# Side-chain preferences of a minibinder against a DUF4189 domain-containing protein

A tryptophan on a β-strand is the most distinctive residue of this site, which spans strands and helices of a DUF4189 domain-containing protein from an unclassified Shimia. A 66-residue minibinder meets the site mainly through two helices and an extended tail.

Target sequence, possibly one domain of the protein: MRFIKPMLGLILLVQASASRAGDCGYEACWGAVAIGPNGAWGYSHSQQSESEARLSVRSACEDDCNVIETFYNACGVLAEASNGGWGFGTADTTARAAETALEYCDGYGSNCEVRVWVCSK

Starting binder sequence: GSEKEKSSLSPEVREALLRQLKQYMGLKADVDNFTDDQIDRAFDIVQAYMEAQSGNPNYAFPGKKR

Predicted complex (target, then binder):
């Protein structure tokens, strides 16, 4: 296995600052996923804070979404069962987040489906 | 992996995800053979399409129309 050559110390410091998590320009790229009782759903991503992500999706959903889950530098998924039960998952990929969301959803209902997803990185 | 990179998703989860993708994209490709990476790419494509309709990094769909 080859060693990665050490970079210049000054450049390394600049690279560390420029290598922030996420592509959205913040250290934490906040996102949210939301669902509502009438089939409404929404998402937000690339927000500066948890409260911004939550408010953005609530506003986009026009208050029709009553379940809102936030996360950062990840993908998030809400799944919903036919009886209105739901599950939330977050992971590095949509499929893995969905696995978690569907597993939790199965604990509260049947016929669980992914309703909304977003990646915020 | 050498053994047709086994999906790390349970069969039930995988089937649910593929069913959702058919609803959103109407894929002509053989969806049943998607790898986990292809499933992720497909969901990303659907999100990008929805986001393009809104023109910003958030989007809401009211679901059932009146």
């Amino acid at each position: 296995m080859r060693f990665i050559k050490p970079m210049l110390g000054l450049i390394l410091l600049v690279q560390a600052s420029a290598s922030r998590a996420g592509d959205c320009g913040y250290e934490a790229c906040w996102g949210a996923v939301a669902i509502g009782p009438n089939g409404a759903w929404g998402y937000s991503h690339s927000q500066q804070s948890e409260s911004e992500a939550r408010l953005s999706v609530r506003s986009a959903c026009e208050d029709d979404c009553n379940v809102i889950e936030t996360f950062y530098n990840a993908c998030g998924v809400l799944a919903e069962a036919s009886n209105g039960g739901w599950g939330f998952g977050t992971a590095d990929t949509t499929a893995r987040a969905a696995e978690t969301a569907l597993e939790y959803c199965d604990g509260y209902g049947s016929n669980c489906e992914v309703r909304v997803w977003v990646c915020s990185k | 992996g050498s053994e047709k990179e086994k999906s790390s998703l349970s069969p039930e989860v995988r089937e649910a995800l593929l069913r959702q993708l058919k609803q959103y994209m109407g894929l002509k490709a053989d969806v049943d053979n998607f790898t986990d990476d292809q499933i992720d790419r497909a969901f990303d494509i659907v999100q990008a399409y929805m986001e393009a309709q809104s023109g910003n990094p958030n989007y809401a769909f009211p679901g059932k129309k009146r």

All structures and binding effects here are computed rather than measured, and may be mistaken. Each step makes substitutions in the reference, the best binder so far, which is initially the starting design.

## 1. Val13→Thr

Val13, in the binder's first helix, rests against target Glu99 and Leu102. Put simply, Val13→Thr is predicted to make the binder hold about as tightly as before, and the reference stands. Threonine keeps the Glu99 contact but loses Leu102 as the binder shifts. Its valine-like shape may explain the tolerance.

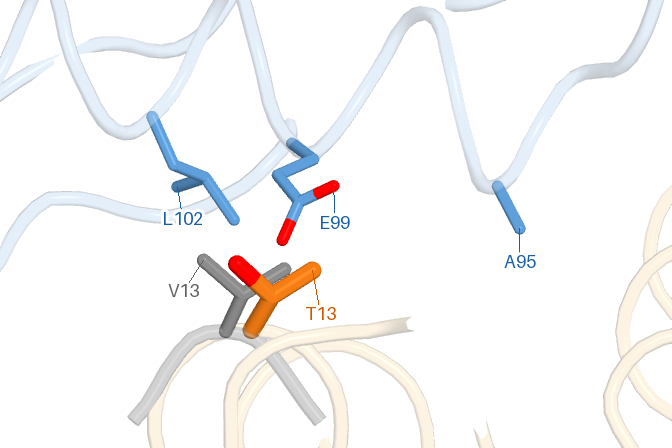
Val13→Thr, with the old side chain gray, the new one orange and target Ala95, Glu99 and Leu102 blue. Each close-up shows one of several predicted models, with close polar atoms joined by dashes; only those that persist from model to model count as bonds in the text.

## 2. Leu9→Trp/Phe43→Ser

Binder Leu9, in a loop, touches target Ala95 and Glu99, while Phe43, in the binder's second helix, lies against target Thr94 and Trp117. What Leu9→Trp/Phe43→Ser does is sharply reduce predicted binding, and it is discarded. No reliable bound arrangement emerges. Serine may leave a hydrophobic surface uncovered, or tryptophan may crowd the loop.

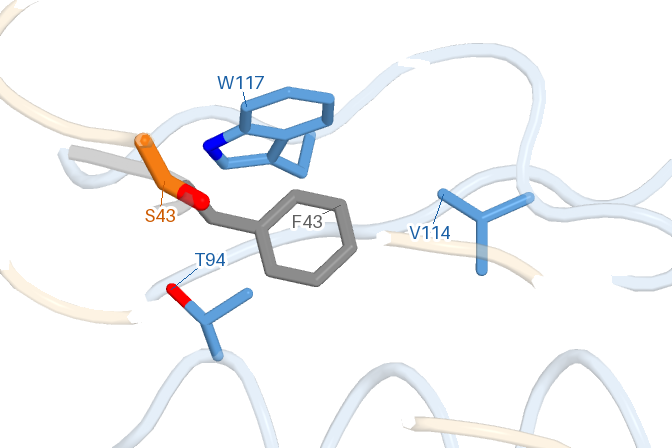
Phe43→Ser beside target Thr94, Val114 and Trp117.

## 3. Asp40→Asn/Phe43→Leu

Binder Asp40, a helical turn before Phe43, touches target Thr93 and hydrogen-bonds to the backbone of Thr94 and Ala95. Phe43 covers target Thr94 and Trp117. In terms of predicted binding, Asp40→Asn/Phe43→Leu makes the binder superior to the reference, which it replaces.

Both new residues keep the old contacts, but the binder shifts: its Gln20 reaches target Trp117, its Gln47 hydrogen-bonds to target Tyr43 and its Lys64 meets target Trp41. The smaller leucine may seat the helix better, although removing the charge at position 40 could also contribute.

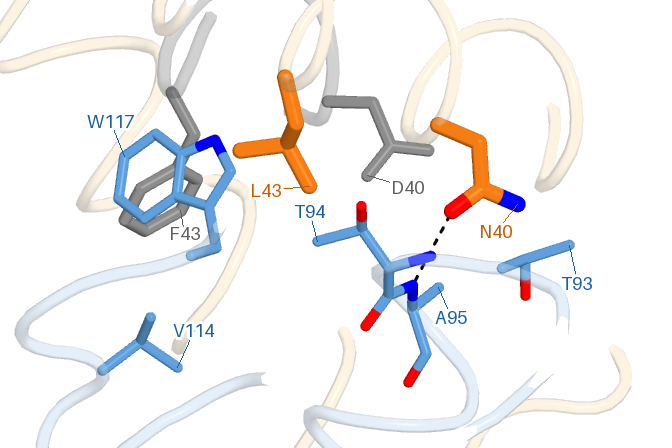
Asp40→Asn/Phe43→Leu with target Thr93, Thr94, Ala95, Val114 and Trp117.

## 4. Val13→Asn/Lys65→His

Binder Val13 contacts target Glu99 and Leu102, and Lys65, in the tail, pairs its backbone with that of target Ala40. The computed verdict on Val13→Asn/Lys65→His is strongly destabilizing for binding, so it is dropped. Asn13 keeps the same neighbours, whereas His65 loses the pairing and only grazes target Gly39 and Trp41. A loosened tail or a polar amide against Leu102 could be responsible.

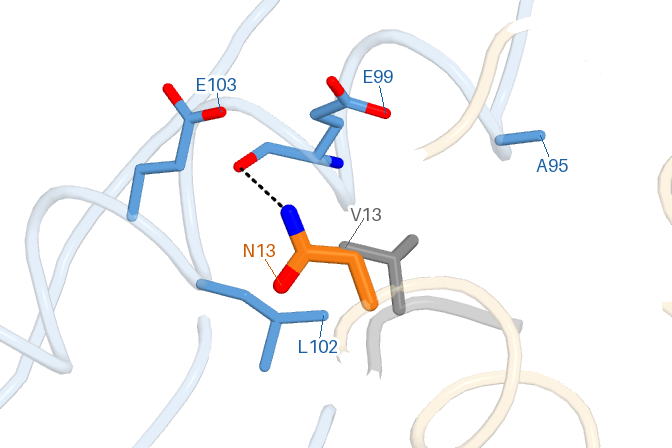
Val13→Asn with target Ala95, Glu99, Leu102 and Glu103.

## 5. Leu17→Trp/Asn40→Gln

Leu17, in the binder's first helix, sits on target Ala95 and Ala98, and binder Asn40 bonds to the target backbone at Thr94 and Ala95. Put simply, Leu17→Trp/Asn40→Gln is expected to make the binder hold far less tightly, and it is rejected. The variant cannot be placed with confidence. Tryptophan may be too bulky for the alanine surface, and glutamine too long for the backbone bonds.

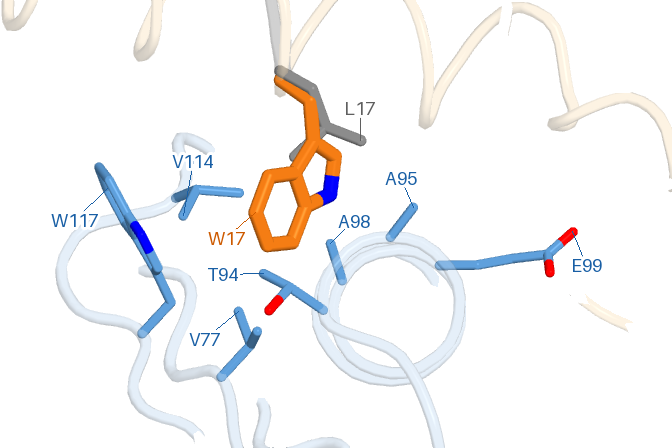
Leu17→Trp laid onto the earlier design's pose, near target Ala95, Ala98, Val114 and Trp117.

## 6. Glu51→Asp/Lys64→Leu

Glu51, in the binder's second helix, touches and hydrogen-bonds to target Tyr43 and His45, while Lys64 in the tail leans on target Trp41. What Glu51→Asp/Lys64→Leu does is boost predicted binding, and this variant becomes the reference.

Asp51 keeps its hydrogen-bond partners and also engages Tyr43 through its own backbone, while Leu64 only brushes target Gly39 and Trp41. Binder Met50 gains target Tyr43, and binder Gln47 trades its bond to Tyr43 for the backbone of target Cys119. The shorter acid may draw the helix closer, but neither substitution is tested alone.

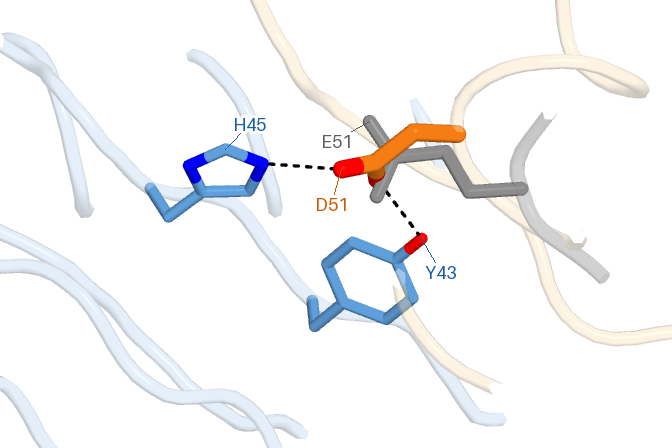
Glu51→Asp with target Tyr43 and His45.

## 7. Asp51→Ile

Binder Asp51 hydrogen-bonds to target Tyr43 and His45. In terms of modelled binding, Asp51→Ile makes the binder far inferior to the reference, so aspartate stays. Isoleucine still touches His45, but the hydrogen bonds vanish, as does the backbone pairing of binder Tyr59 with His45. The target's hydroxyl and imidazole groups apparently need a polar partner, which may also help position the tail.

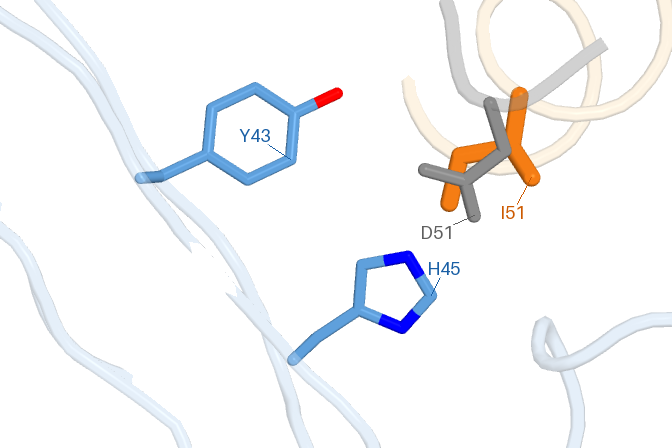
Asp51→Ile beside target Tyr43 and His45.

## 8. Asn40→Asp/Tyr59→Phe

Binder Asn40 bonds to the backbone of target Thr94 and Ala95. Tyr59, in a binder loop, touches target His45 and Ser46 and pairs with the His45 backbone. The predicted verdict on Asn40→Asp/Tyr59→Phe is roughly neutral for binding, leaving the reference unchanged. Only the Ser46 contact disappears. Acid and amide both seem acceptable at position 40, which hints, without proof, that leucine mattered more in step 3.

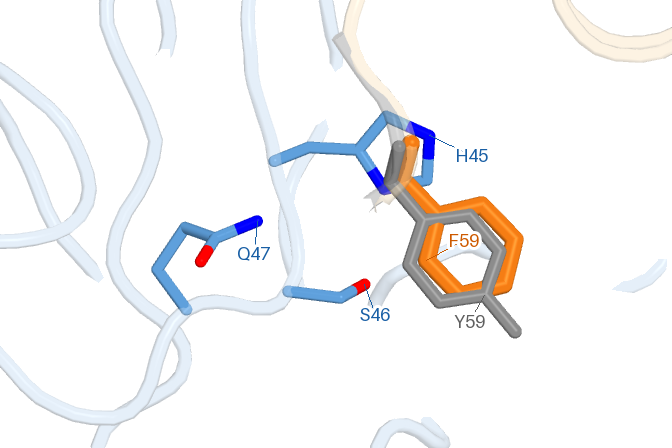
Tyr59→Phe with target His45, Ser46 and Gln47.

## 9. Leu43→Arg

Binder Leu43 nestles against target Thr94 and Trp117. Put simply, Leu43→Arg is predicted to make the binder hold much more weakly, and leucine is retained. There is no dependable complex to inspect, but burying a long, charged side chain in this largely nonpolar spot is probably costly.

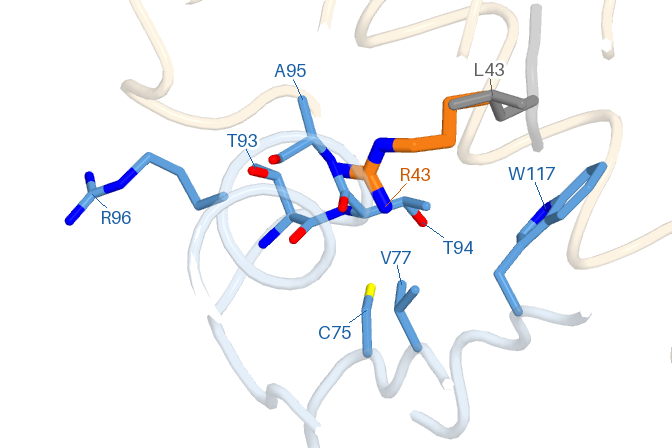
Leu43→Arg laid onto the earlier design's pose, near target Cys75, Val77, Thr94 and Trp117.

## 10. Arg66→Tyr

The binder's terminal Arg66 lies near target Arg115, another positive charge. What Arg66→Tyr does is leave predicted binding essentially as it was, and it is not adopted. Tyrosine removes the like-charge pairing and touches target Gly39. Any repulsion may be weak at a chain end that can move away.

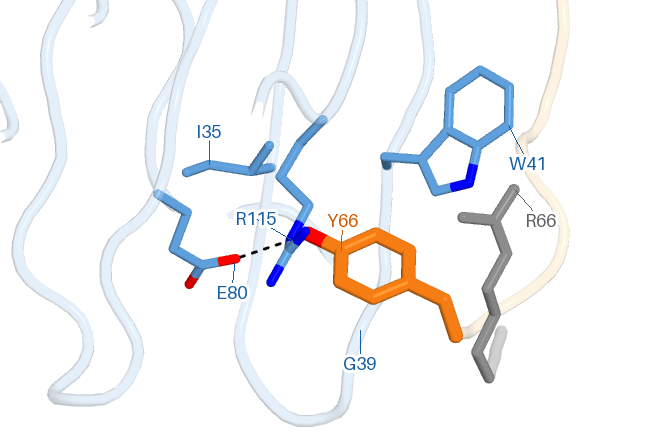
Arg66→Tyr with target Ile35, Gly39, Trp41, Glu80 and Arg115.

## 11. Leu43→Gly/Val46→Glu

Leu43 and Val46, on successive turns of the binder's second helix, both contact target Trp117, and Leu43 also meets Thr94. In terms of expected binding, Leu43→Gly/Val46→Glu leaves the binder far below the reference and is set aside. No trustworthy placement is found. Glycine removes packing and tends to weaken helices, while glutamate would bring charge against the indole ring; either could explain the loss.

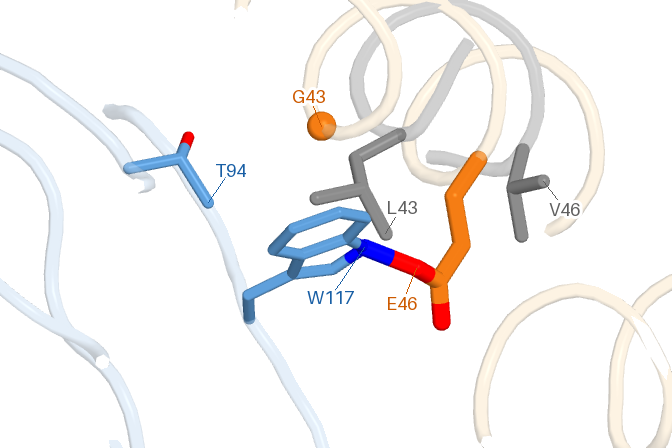
Leu43→Gly/Val46→Glu with target Thr94 and Trp117.

## 12. Leu17→Ile/Gln47→Leu

Binder Leu17 covers target Ala95 and Ala98, while binder Gln47 touches target Val118 and bonds to the Cys119 backbone. The computed verdict on Leu17→Ile/Gln47→Leu is heavily destabilizing for binding, and the reference stands. The bound geometry is uncertain. Leucine cannot supply the amide's hydrogen bond, and β-branched isoleucine may fit the first helix poorly, but their effects cannot be separated.

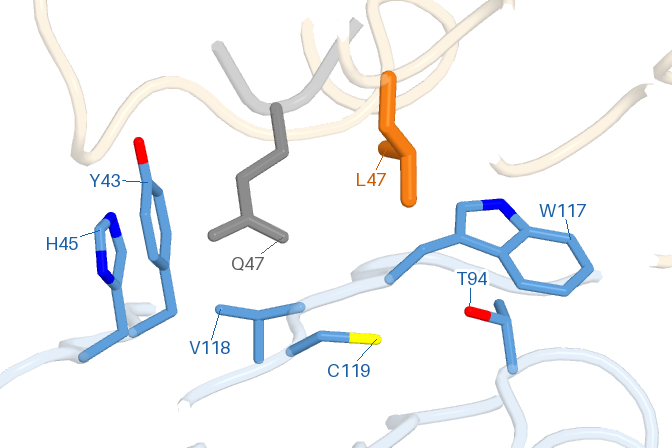
Gln47→Leu near target Tyr43, Trp117, Val118 and Cys119.

## 13. Ser8→Tyr

Ser8, in the binder's opening loop, only skims target Arg96 and Glu99. Put simply, Ser8→Tyr is predicted to leave the binder holding much as before, and serine stays. Tyrosine finds no lasting contact, suggesting a peripheral position. Target Trp117 meanwhile loses binder Gln20 and Tyr24 as neighbours but gains binder Gln47.

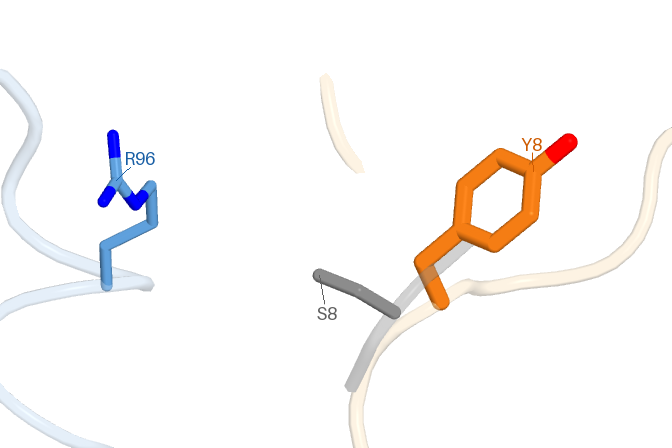
Ser8→Tyr with target Arg96.

## 14. Phe61→Pro

Phe61, in the binder's short strand, lies on target Trp41 and Tyr43 and pairs with the Tyr43 backbone. What Phe61→Pro does is leave computed binding about where it was, so it is not carried forward. Proline, which lacks an amide hydrogen, keeps only Trp41, and binder Tyr59 also loses its pairing with target His45. Although binder Ser8 gains a hydrogen bond to target Arg96, the contacts do not readily explain this tolerance.

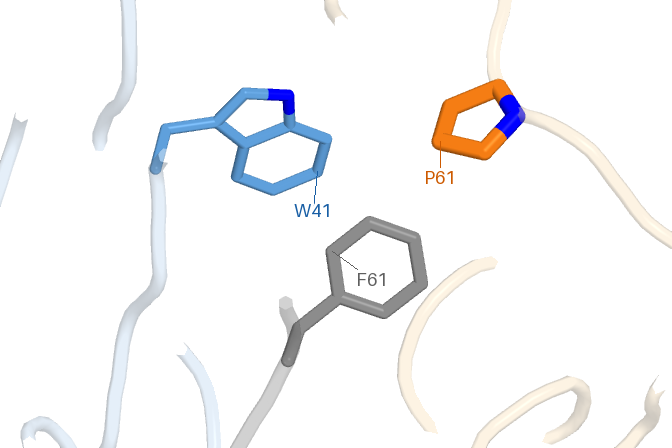
Phe61→Pro beside target Trp41, with the old binder laid onto the new pose.

## 15. Leu9→Val/Tyr59→Lys

Binder Leu9 touches target Ala95, and binder Tyr59 lies along target His45 and Ser46. In terms of predicted binding, Leu9→Val/Tyr59→Lys puts the binder on par with the reference, which is retained. Val9 reaches target Ala95 and Glu99. Lys59 loses Ser46 but keeps the backbone pairing with His45, which probably depends little on the side chain.

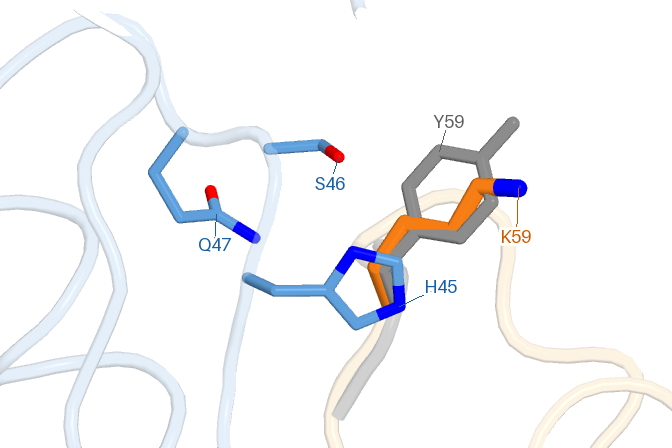
Tyr59→Lys with target His45, Ser46 and Gln47.

## 16. Gln20→Ile/Tyr59→Asn

Gln20, in the binder's first helix, touches target Val114 and Trp117 and hydrogen-bonds to the Val114 backbone. Binder Tyr59 contacts target His45 and Ser46. The modelled verdict on Gln20→Ile/Tyr59→Asn is about neutral for binding, and neither substitution is kept. Ile20 retains the packing without the bond, Asn59 still pairs with His45, and binder Met50 reaches Trp117. Gains and losses may cancel.

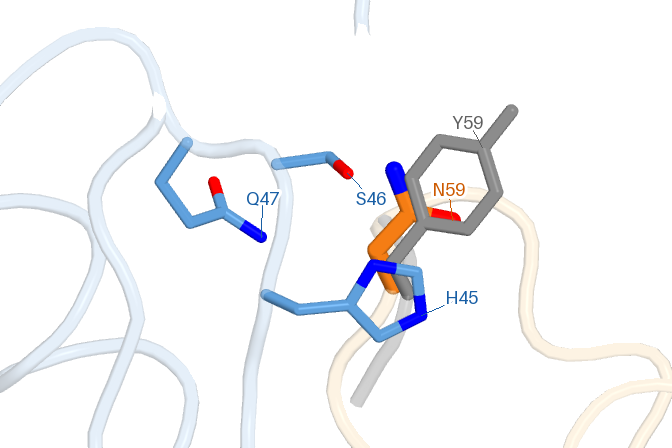
Tyr59→Asn beside target His45, Ser46 and Gln47.

## 17. Gln20→Leu

Binder Gln20 again starts against target Val114 and Trp117, bonded to the Val114 backbone. Put simply, Gln20→Leu is predicted to make the binder hold more tightly, and it enters the reference.

Leucine gives up the hydrogen bond but keeps its neighbours. Binder Met50 gains target Trp117, and binder Ser8 bonds to target Arg96. Nonpolar packing plausibly outweighs the lost bond. Isoleucine makes the same contacts in step 16 without benefit, so leucine's shape or greater helix propensity may matter, unless Tyr59→Asn masks a gain there.

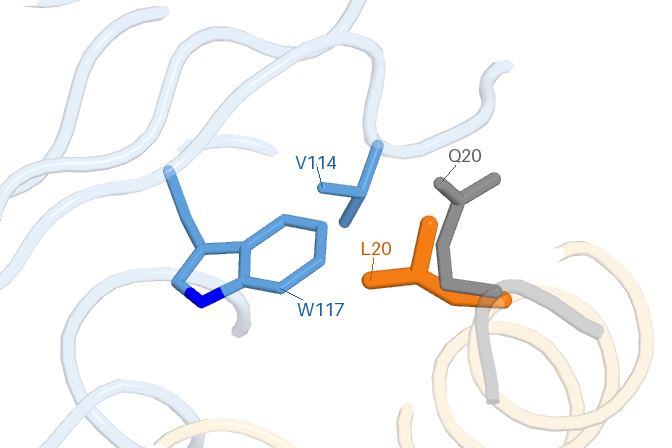
Gln20→Leu with target Val114 and Trp117.

## What the target asks of a binder

The best design overall carries Gln20→Leu/Asp40→Asn/Phe43→Leu/Glu51→Asp/Lys64→Leu. It is predicted to bind far better than the starting design, with a confidently modelled interface.

Final binder sequence: GSEKEKSSLSPEVREALLRLLKQYMGLKADVDNFTDDQINRALDIVQAYMDAQSGNPNYAFPGLKR

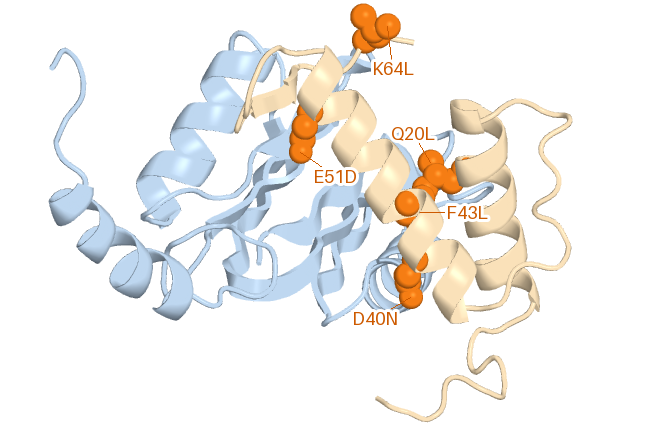
The whole final complex, with the target pale blue, the binder pale orange and side chains that differ from the start as orange spheres.

The predictions favor a hydrophobic cluster around target Trp117, formed by binder Leu20, Tyr24, Leu43, Val46 and Met50, with leucine the preferred residue among those tried at positions 20 and 43. Beside it, binder Val13 and Leu17 lay modest aliphatic side chains on the target helix running from Ala95 to Leu102.

Polar groups are favored where the target offers hydrogen bonds: asparagine or aspartate at binder position 40 for the target backbone at Thr94 and Ala95, aspartate at 51 for target Tyr43 and His45, and probably glutamine at 47 for the target's Cys119 backbone. Binder positions 8, 59, 61 and 66 tolerate the replacements tried.

The clearest things to avoid, according to the predictions, are arginine at binder position 43 and a nonpolar residue such as isoleucine at 51. Paired substitutions also caution, less specifically, against very small residues at 43, charge at 46, extra bulk or β-branching at 17, and loss of the amide at 47.